The target is a bacterial GH32 C-terminal domain-containing protein, possibly just one domain of it.

Target sequence: GHHIQIDGDQRYRLGNDTDYLEFGYDSKAQQVYIDRSHLVQKILGEEEQDTSRRYVDIEAKELEVVLDKNSIEIFVNQGEASLTATYYLTVPAGLSRID

Starting minibinder: DELARRIGEALPVLERLIAEDPENAELNRRYLNAIQGLFAVAARTGEAYIRDAGKDLLADFVTRNPRYDTPRVRAVIRS

Folding the sequences together gives this model.
């Protein structure tokens, strides 16, 4: 998995500019999040759960991000909290950091 | 496509398990996830037969799982 040391806001996108999964850390809100609202393929069976962020309220010092073809799991501070989500990309899964 | 192959291998196993325990929410969720995987593969590859297979599987799934007969699901089946 990817290990990320937190020093403020961290924003990552998997996909491309118009079809992507966003995840990271909002330092002002002190939230680690997963945002599926920009994915072209919407989630079936969990209606409208893909229109807002999934998040945990925590002061994050590090993240471990585990990506599979259709799932993401984020472990915060070596397991003090975690987030998981499924996602489906219709484009190649390029990972980028957004400043 | 490796994901398509993995889904194709998983579906018969899930179908057998669901036949033995049809009300198992976790098994039915995994089956729906597999169908959604097929749609993603179809979009990436442009293979209409994969999307058509996914639509057929989804239509059958909804008949056995009426709670998933939602506007979003119906739109996909009809697309």
């Amino acid at each position: 998995g990817h290990h990320i040391q937190i020093d403020g806001d961290q924003r990552y996108r998997l996909g491309n500019d118009t079809d992507y999964l966003e995840f990271g850390y909002d330092s002002k809100a002190q939230q680690v999040y997963i945002d599926r609202s920009h994915l072209v393929q919407k989630i079936l069976g969990e209606e409208e759960q893909d229109t807002s962020r999934r998040y945990v309220d925590i002061e994050a010092k590090e993240l471990e991000v585990v990506l599979d073809k259709n799932s993401i799991e984020i472990f915060v501070n070596q397991g003090e909290a975690s987030l998981t989500a499924t996602y489906y990309l219709t484009v190649p899964a390029g990972l980028s950091r957004i400043d | 496509d490796e994901l398509a192959r993995r889904i194709g291998e998983a579906l018969p196993v899930l179908e057998r398990l669901i036949a033995e325990d049809p009300e198992n929410a976790e098994l039915n969720r995994r089956y729906l996830n597999a169908i959604q995987g097929l749609f993603a593969v179809a979009a990436r590859t442009g293979e209409a037969y994969i999307r058509d297979a996914g639509k057929d599987l989804l239509a059958d799934f909804v008949t056995r799982n009426p709670r998933y007969d939602t506007p979003r699901v119906r739109a996909v089946i009809r697309s």

All structures and binding effects below come from modelling, and none has been checked in the lab.

Round 1 makes R44->Q in the binder's second helix, where the arginine hydrogen-bonds to the backbone of target L89 and packs against T90. Predicted binding is improved, so this becomes the running best. Glutamine keeps both interactions and also reaches target V91, packing against it and bonding to its backbone. An amide can both donate and accept hydrogen bonds, which probably suits this loop's exposed backbone.

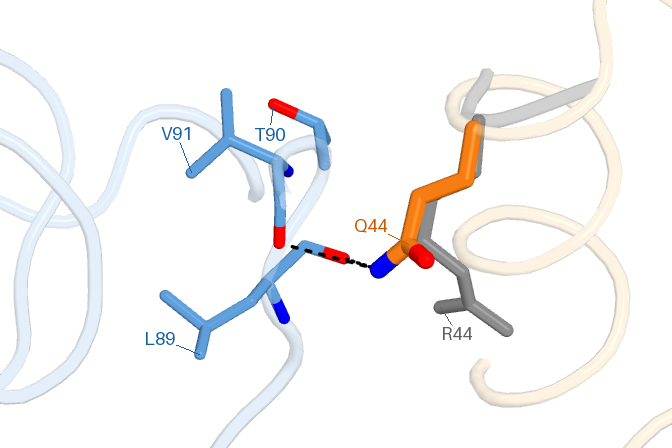
R44->Q beside target L89, T90 and V91, with the old side chain gray, the new one orange and target residues blue. Only one of the repeated predictions is pictured each time, with dashes for its possible hydrogen bonds; some don't hold up in repeat predictions, and the text doesn't count them.

Round 2 tries L32->E/L58->P. These leucines, on binder helices 2 and 3, both pack against target L44. The variant is predicted to bind much more weakly and is dropped. The model cannot place it reliably. A charge beside a hydrophobic side chain and a proline within a helix are both plausible causes.

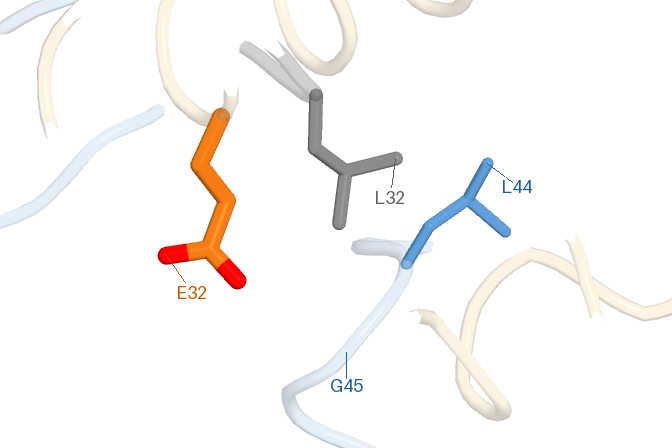
L32->E overlaid on the earlier pose, near target L44 and G45.

In round 3, A40->Q replaces a helix 2 alanine whose backbone hydrogen-bonds to target Q41. This is expected to reduce affinity sharply, and the alanine stays. No dependable binding mode emerges. The longer side chain may be hard to accommodate with its present neighbors.

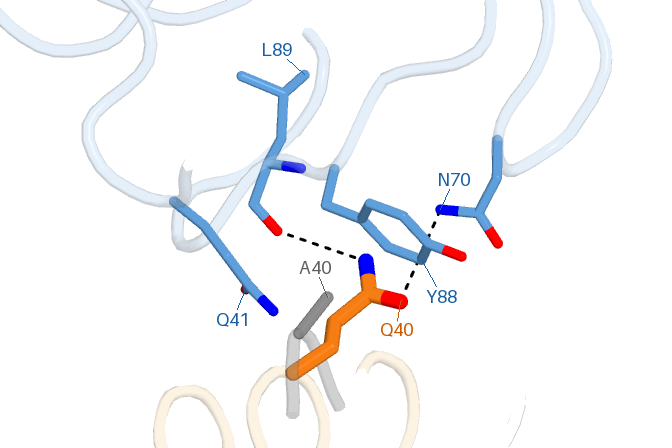
A40->Q with target Q41, N70, Y88 and L89.

Round 4 combines A40->H/Q44->S/Y68->T. A40 bonds to target Q41, Q44 holds the target's L89 to V91 stretch, and Y68, in a binder loop, rests on target G45. Predicted binding is greatly reduced, leaving the running best as it is. With no trustworthy complex to inspect, I can only suggest that histidine crowds its site while serine and threonine fall short of their partners.

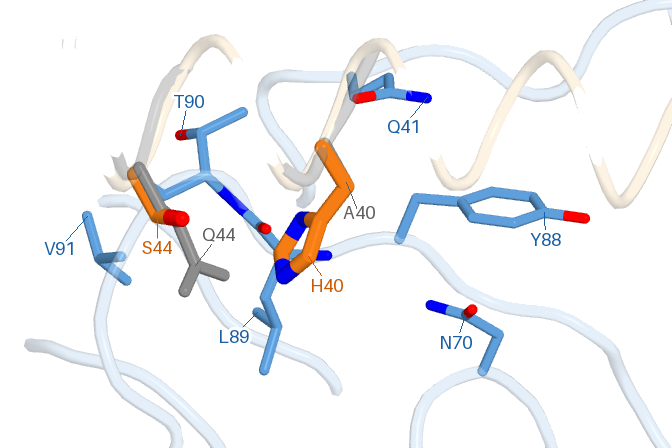
A40->H and Q44->S overlaid on the earlier pose, with target Q41, N70 and Y88 to V91.

Round 5 is N33->H/Q36->M/F39->Y, all on helix 2. N33 hydrogen-bonds to target Y88, and F39 only grazes target Q41 and L44. Q36 bonds through its backbone to target Q41, bonds to the L44 backbone, and packs on L44 and Y88. The set is discarded, as it is predicted to bind far more weakly. Its placement is uncertain. Methionine cannot reproduce the amide's hydrogen bonding, though any of the three mutations could be responsible.

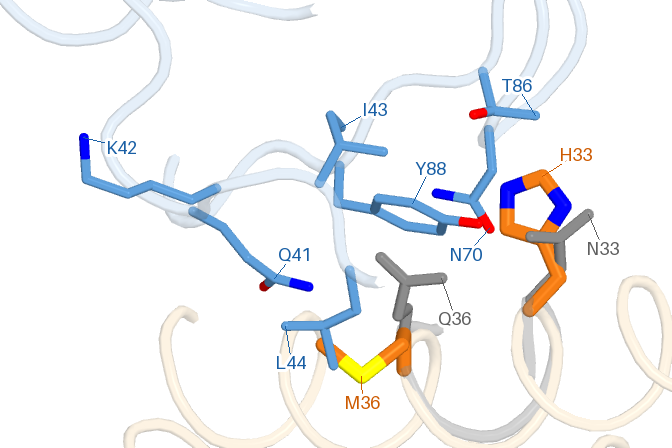
Q36->M and N33->H overlaid on the earlier pose, with target Q41 to L44, N70, T86 and Y88.

Round 6 tests Q36->N alone, shortening the side chain that lies against target L44 and Y88 by one carbon. Predicted binding drops steeply, and the mutation is not kept. N36 still bonds to the target L44 backbone and packs on I43 and L44, but loses Q41 and Y88. Binder N33 and A40 also lose their bonds to target Y88 and Q41. Despite new packing by binder F39 and A40, the helix seems to sit less favorably in this background.

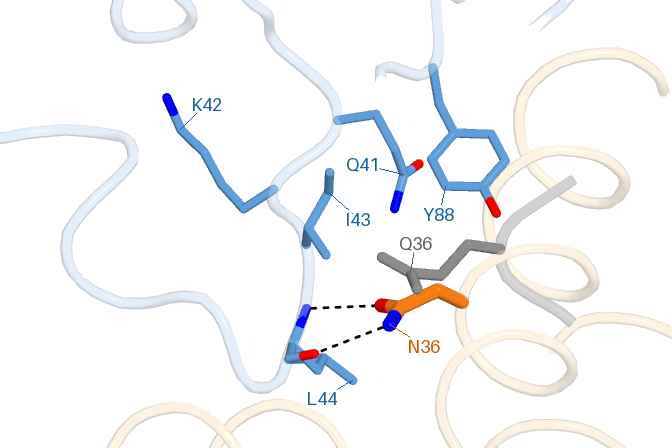
Q36->N with target Q41, K42, I43, L44 and Y88.

For round 7 the mutations are R6->Q/A40->S/Q44->M. R6, on helix 1, brushes target D68 and K69, A40 bonds to target Q41, and Q44 bonds to the target backbone at L89 and V91. The combination is expected to reduce affinity considerably and is set aside. Q6 remains peripheral, and S40 exchanges the Q41 bond for one to the target L89 backbone. M44 packs along target L89 to V91 without hydrogen bonds, so losing the amide is a reasonable suspect.

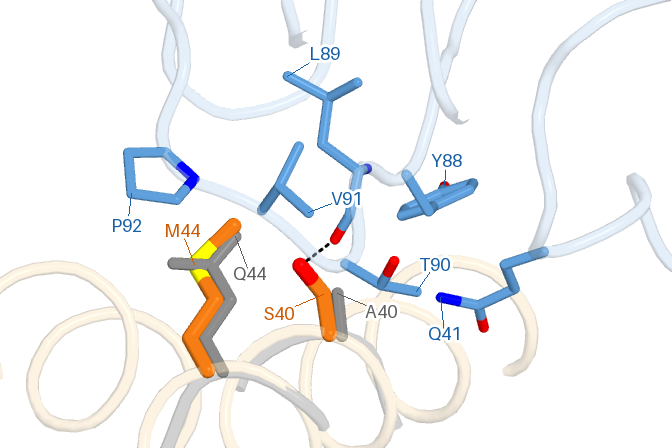
Q44->M and A40->S with target Q41 and Y88 to P92.

Round 8 makes F39->I, replacing the ring that lightly touches target Q41 and L44. The design is predicted to bind much more weakly, so F39 stays. There is no convincing docked structure, and such faint contacts do not explain the loss. The ring may support the binder's own helix packing.

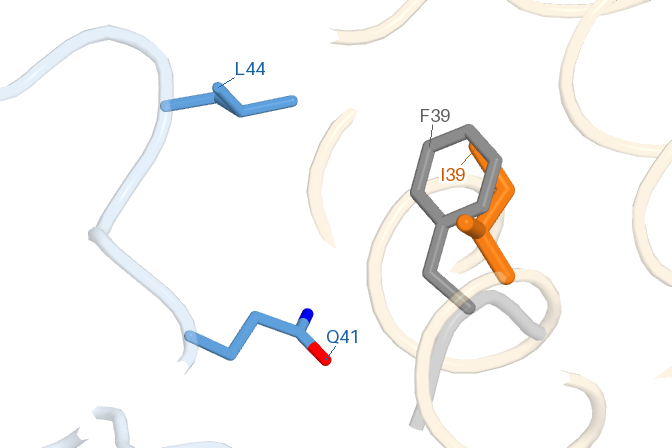
F39->I overlaid on the earlier pose, near target Q41 and L44.

Round 9 puts a charge at the same lightly contacting position with F39->K. Predicted binding is again heavily reduced, with no reliable complex, and the running best stands. Since both a branched hydrophobic residue and a flexible charged one do poorly, the aromatic shape itself may matter.

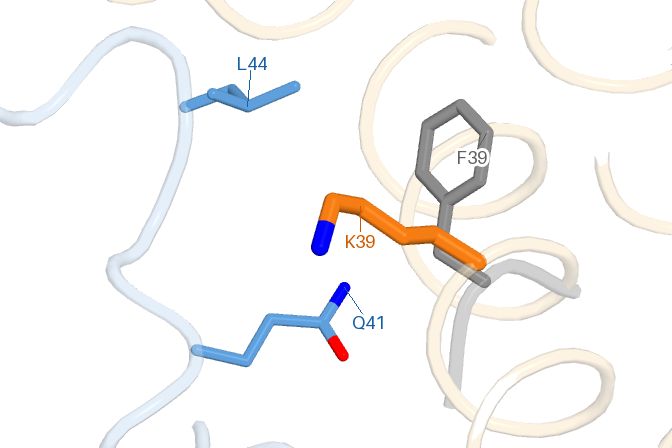
F39->K near target Q41 and L44.

Round 10 brings A43->R/Q44->R. Both original helix 2 residues pack on target T90, and Q44 also bonds to the backbone on either side of it. The pair is expected to reduce affinity greatly and is not carried forward. The model finds no clear way to dock it. This sequence is simply the starting design with arginine at 43, which suggests that there is little room for it against target T90.

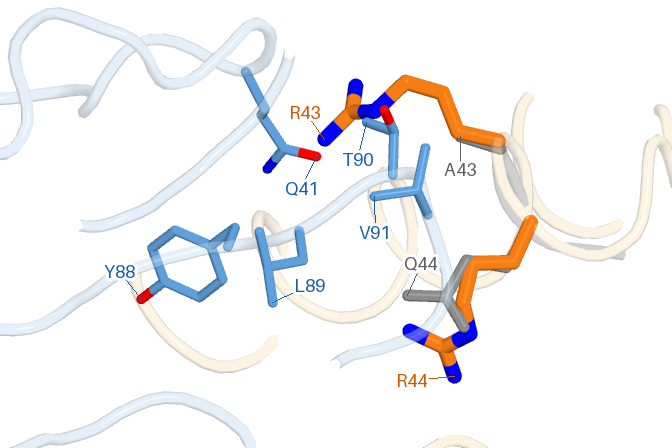
Q44->R and A43->R overlaid on the earlier pose, with target Q41 and Y88 to V91.

Round 11 is N33->D, at the asparagine that hydrogen-bonds to target Y88. The result is a large loss in predicted binding, so N33 is retained. No pose is well supported. Aspartate has nearly the same shape, so the likely problem is its missing side-chain donor or its negative charge near the target's acidic E46 to E48 loop.

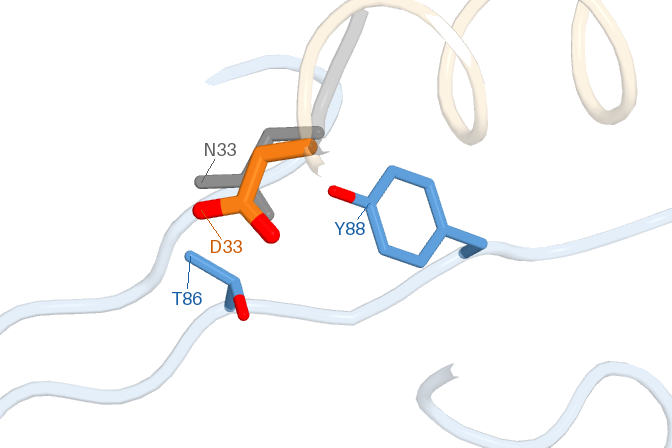
N33->D with target T86 and Y88.

In round 12, Q36->W replaces the glutamine that bonds to target Q41 and L44 and packs on L44 and Y88. This variant is predicted to bind far more weakly and is dropped. It cannot be positioned with confidence, plausibly because an indole ring is too large for the space between those target residues.

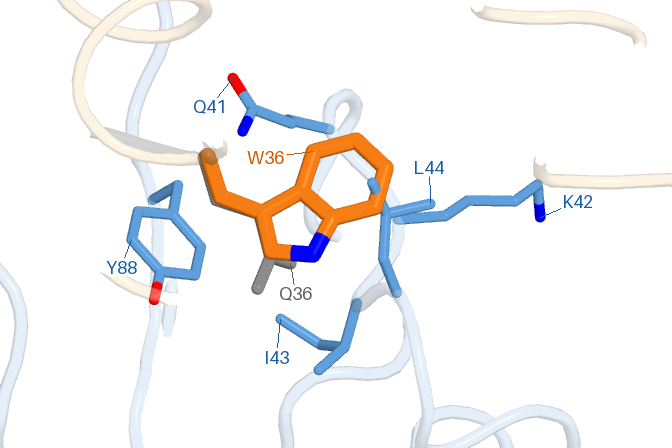
Q36->W overlaid on the earlier pose, with target Q41 to L44 and Y88.

Round 13 combines Q36->N/G37->E/A40->Q. Q36 lies against target L44 and Y88, G37 hardly reaches target N70 and Y88, and A40 bonds to target Q41. Together they are expected to enhance affinity, and all three enter the running best.

N36 now preserves the contacts Q36 made. Q40 keeps the Q41 bond, packs on target Y88, and adds hydrogen bonds to target N70 and the L89 backbone. Binder F39 settles against target L44, while N33 loses its bond to Y88. E37 makes little contact but may steady the helix better than glycine. Q36->N and A40->Q each did badly alone, so their effects appear to depend on their neighbors. Perhaps shortening 36 makes room for 40, one turn away, though a role for E37 cannot be excluded.

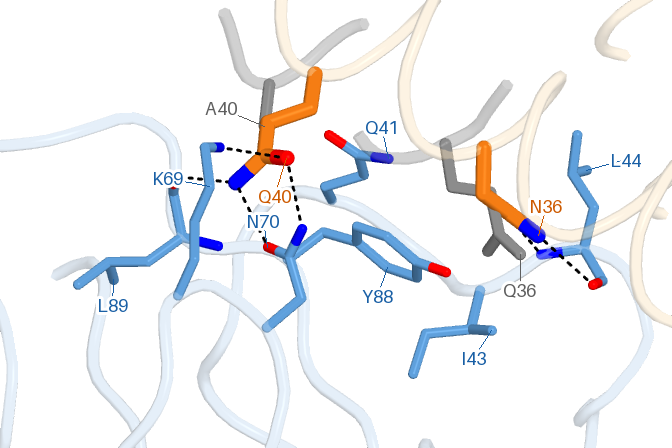
Q36->N and A40->Q with target Q41, I43, L44, K69, N70, Y88 and L89.

Round 14 tries Q40->H/R72->K. Q40 links target Q41, N70, Y88 and L89. R72, on helix 4, packs on target K42, L44 and E47, bonds to the I43 and E46 backbones, and forms a salt bridge with D50. Predicted binding is much reduced, and neither mutation is kept. H40 contacts only target Q41 and Y88, and K72 only K42 and I43. Binder A43 and Q44 also come away from target T90. Lysine probably cannot replace arginine's broad, multi-donor head, although histidine may share the blame.

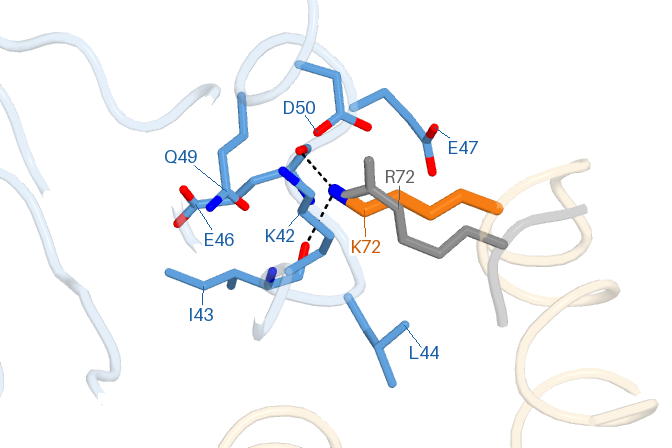
R72->K with target K42, I43, L44, E46, E47, Q49 and D50.

Round 15 is R29->K/Q40->S. R29, on helix 2, skims target L44 and G45, while Q40 contacts target Q41, N70, Y88 and L89. The variant is predicted to bind more tightly and takes over as the running best. K29 forms a salt bridge with target E46. S40 gives up N70 but keeps the other partners, binder E37 now packs on target N70, and Q44 regains target V91. Either the new charge pair or a closer fit around serine could account for the gain. Serine at 40 was also in round 7's poorly performing set, so it guarantees nothing by itself.

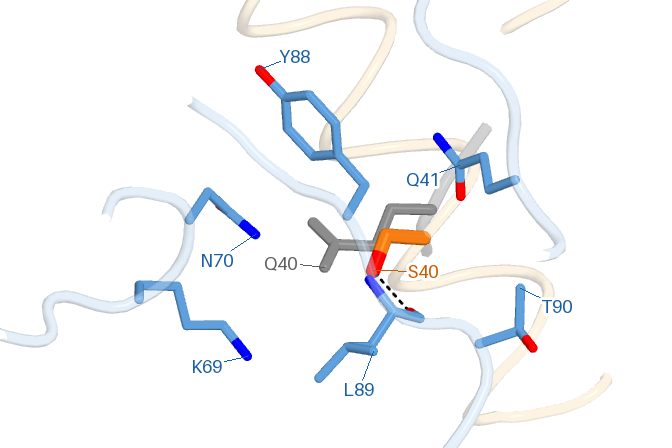
Q40->S with target Q41, K69, N70, Y88, L89 and T90.

Round 16 makes F39->L/S40->A/Y68->W. F39 packs on target L44, S40 packs on target Y88 and bonds to Q41 and L89, and Y68 covers target G45. The set is rejected, with a large predicted reduction in binding. W68 still covers G45, but L39 makes only glancing contact and A40 keeps just the Y88 packing. Binder E37 and Q44 lose target N70 and V91. Removing the ring and the hydroxyl together may loosen helix 2.

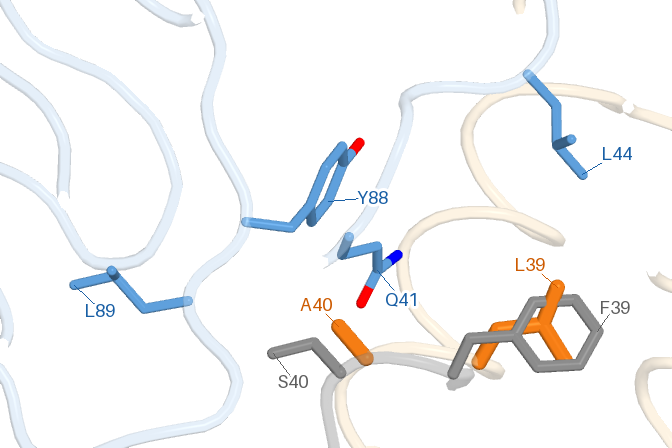
S40->A and F39->L with target Q41, L44, Y88 and L89.

Round 17 tests E37->I/F39->L/R72->I. E37 rests on target N70, F39 on target L44, and R72 spans the target's K42 to E47 loop and pairs with D50. These mutations are expected to reduce affinity substantially, so the running best holds. I37 and L39 scarcely reach the target, and I72 touches only K42. The binder's K29 salt bridge and its T70 hydrogen bond to target E47 also disappear. A short hydrophobic residue at 72 seems a poor match for this acidic region, but the three effects cannot be separated.

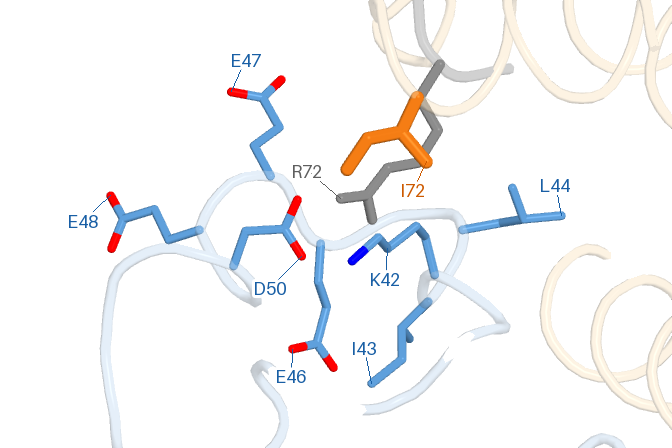
R72->I with target K42, I43, L44, E46, E47, E48 and D50.

Round 18 is N36->Q/E37->Y/Q44->N. N36 bonds to target Q41 and L44, E37 packs on target N70, and Q44 holds target L89 to V91. The design is predicted to bind much more weakly and is discarded. Q36 stays well connected and Y37 still packs on N70, but N44 barely reaches its loop. Binder K29, F39 and S40 lose their links to target E46, L44 and Q41, respectively. Asparagine is probably too short at 44, and the longer residue at 36 may also shift the helix.

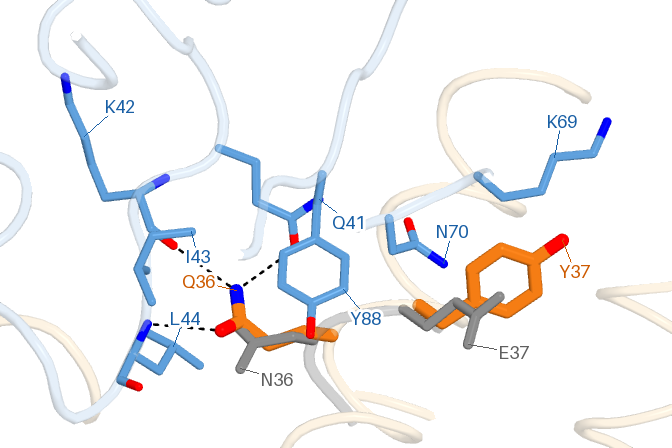
N36->Q and E37->Y with target Q41 to L44, K69, N70 and Y88.

The best design overall is the one from round 15, carrying R29->K/Q36->N/G37->E/A40->S/R44->Q relative to the start. It is predicted to bind much more tightly than the starting minibinder, with a confidently modelled interface.

Final sequence: DELARRIGEALPVLERLIAEDPENAELNKRYLNAINELFSVAAQTGEAYIRDAGKDLLADFVTRNPRYDTPRVRAVIRS

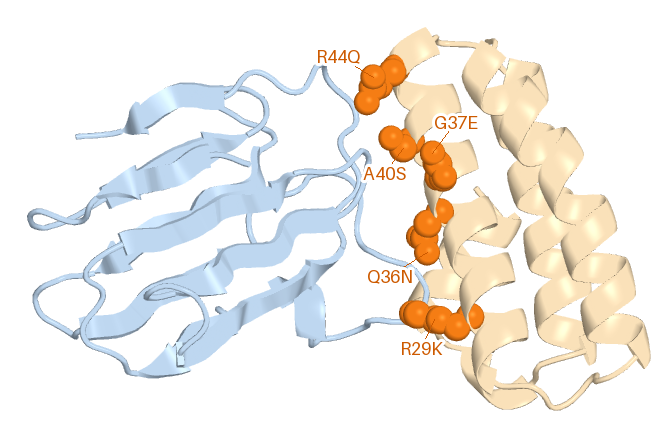
The final complex, with the target pale blue, the binder pale orange and side chains that differ from the start as orange spheres.

The predictions favor a binder that surrounds target L44 with hydrophobic side chains, here L32, F39, L58 and V73, with phenylalanine preferred at 39. Along helix 2, they favor compact polar residues at 36 and 40 to pack on target Y88 and bond to the L44 and L89 backbones. These are best chosen together with position 37, where glutamate rests on target N70. A small residue fits at 43, and glutamine at 44 has the reach and chemistry for the target backbone at L89 and V91. On the acidic side, the favored design pairs K29 with target E46 and R72 with D50, while binder Y68 and T70 contact target G45 and E47.

The models argue against tryptophan at 36, arginine at 43, aspartate at 33 and isoleucine or lysine at 39. Replacing L32, L58, Y68 or R72 also looks risky, although those changes were only tried in combinations.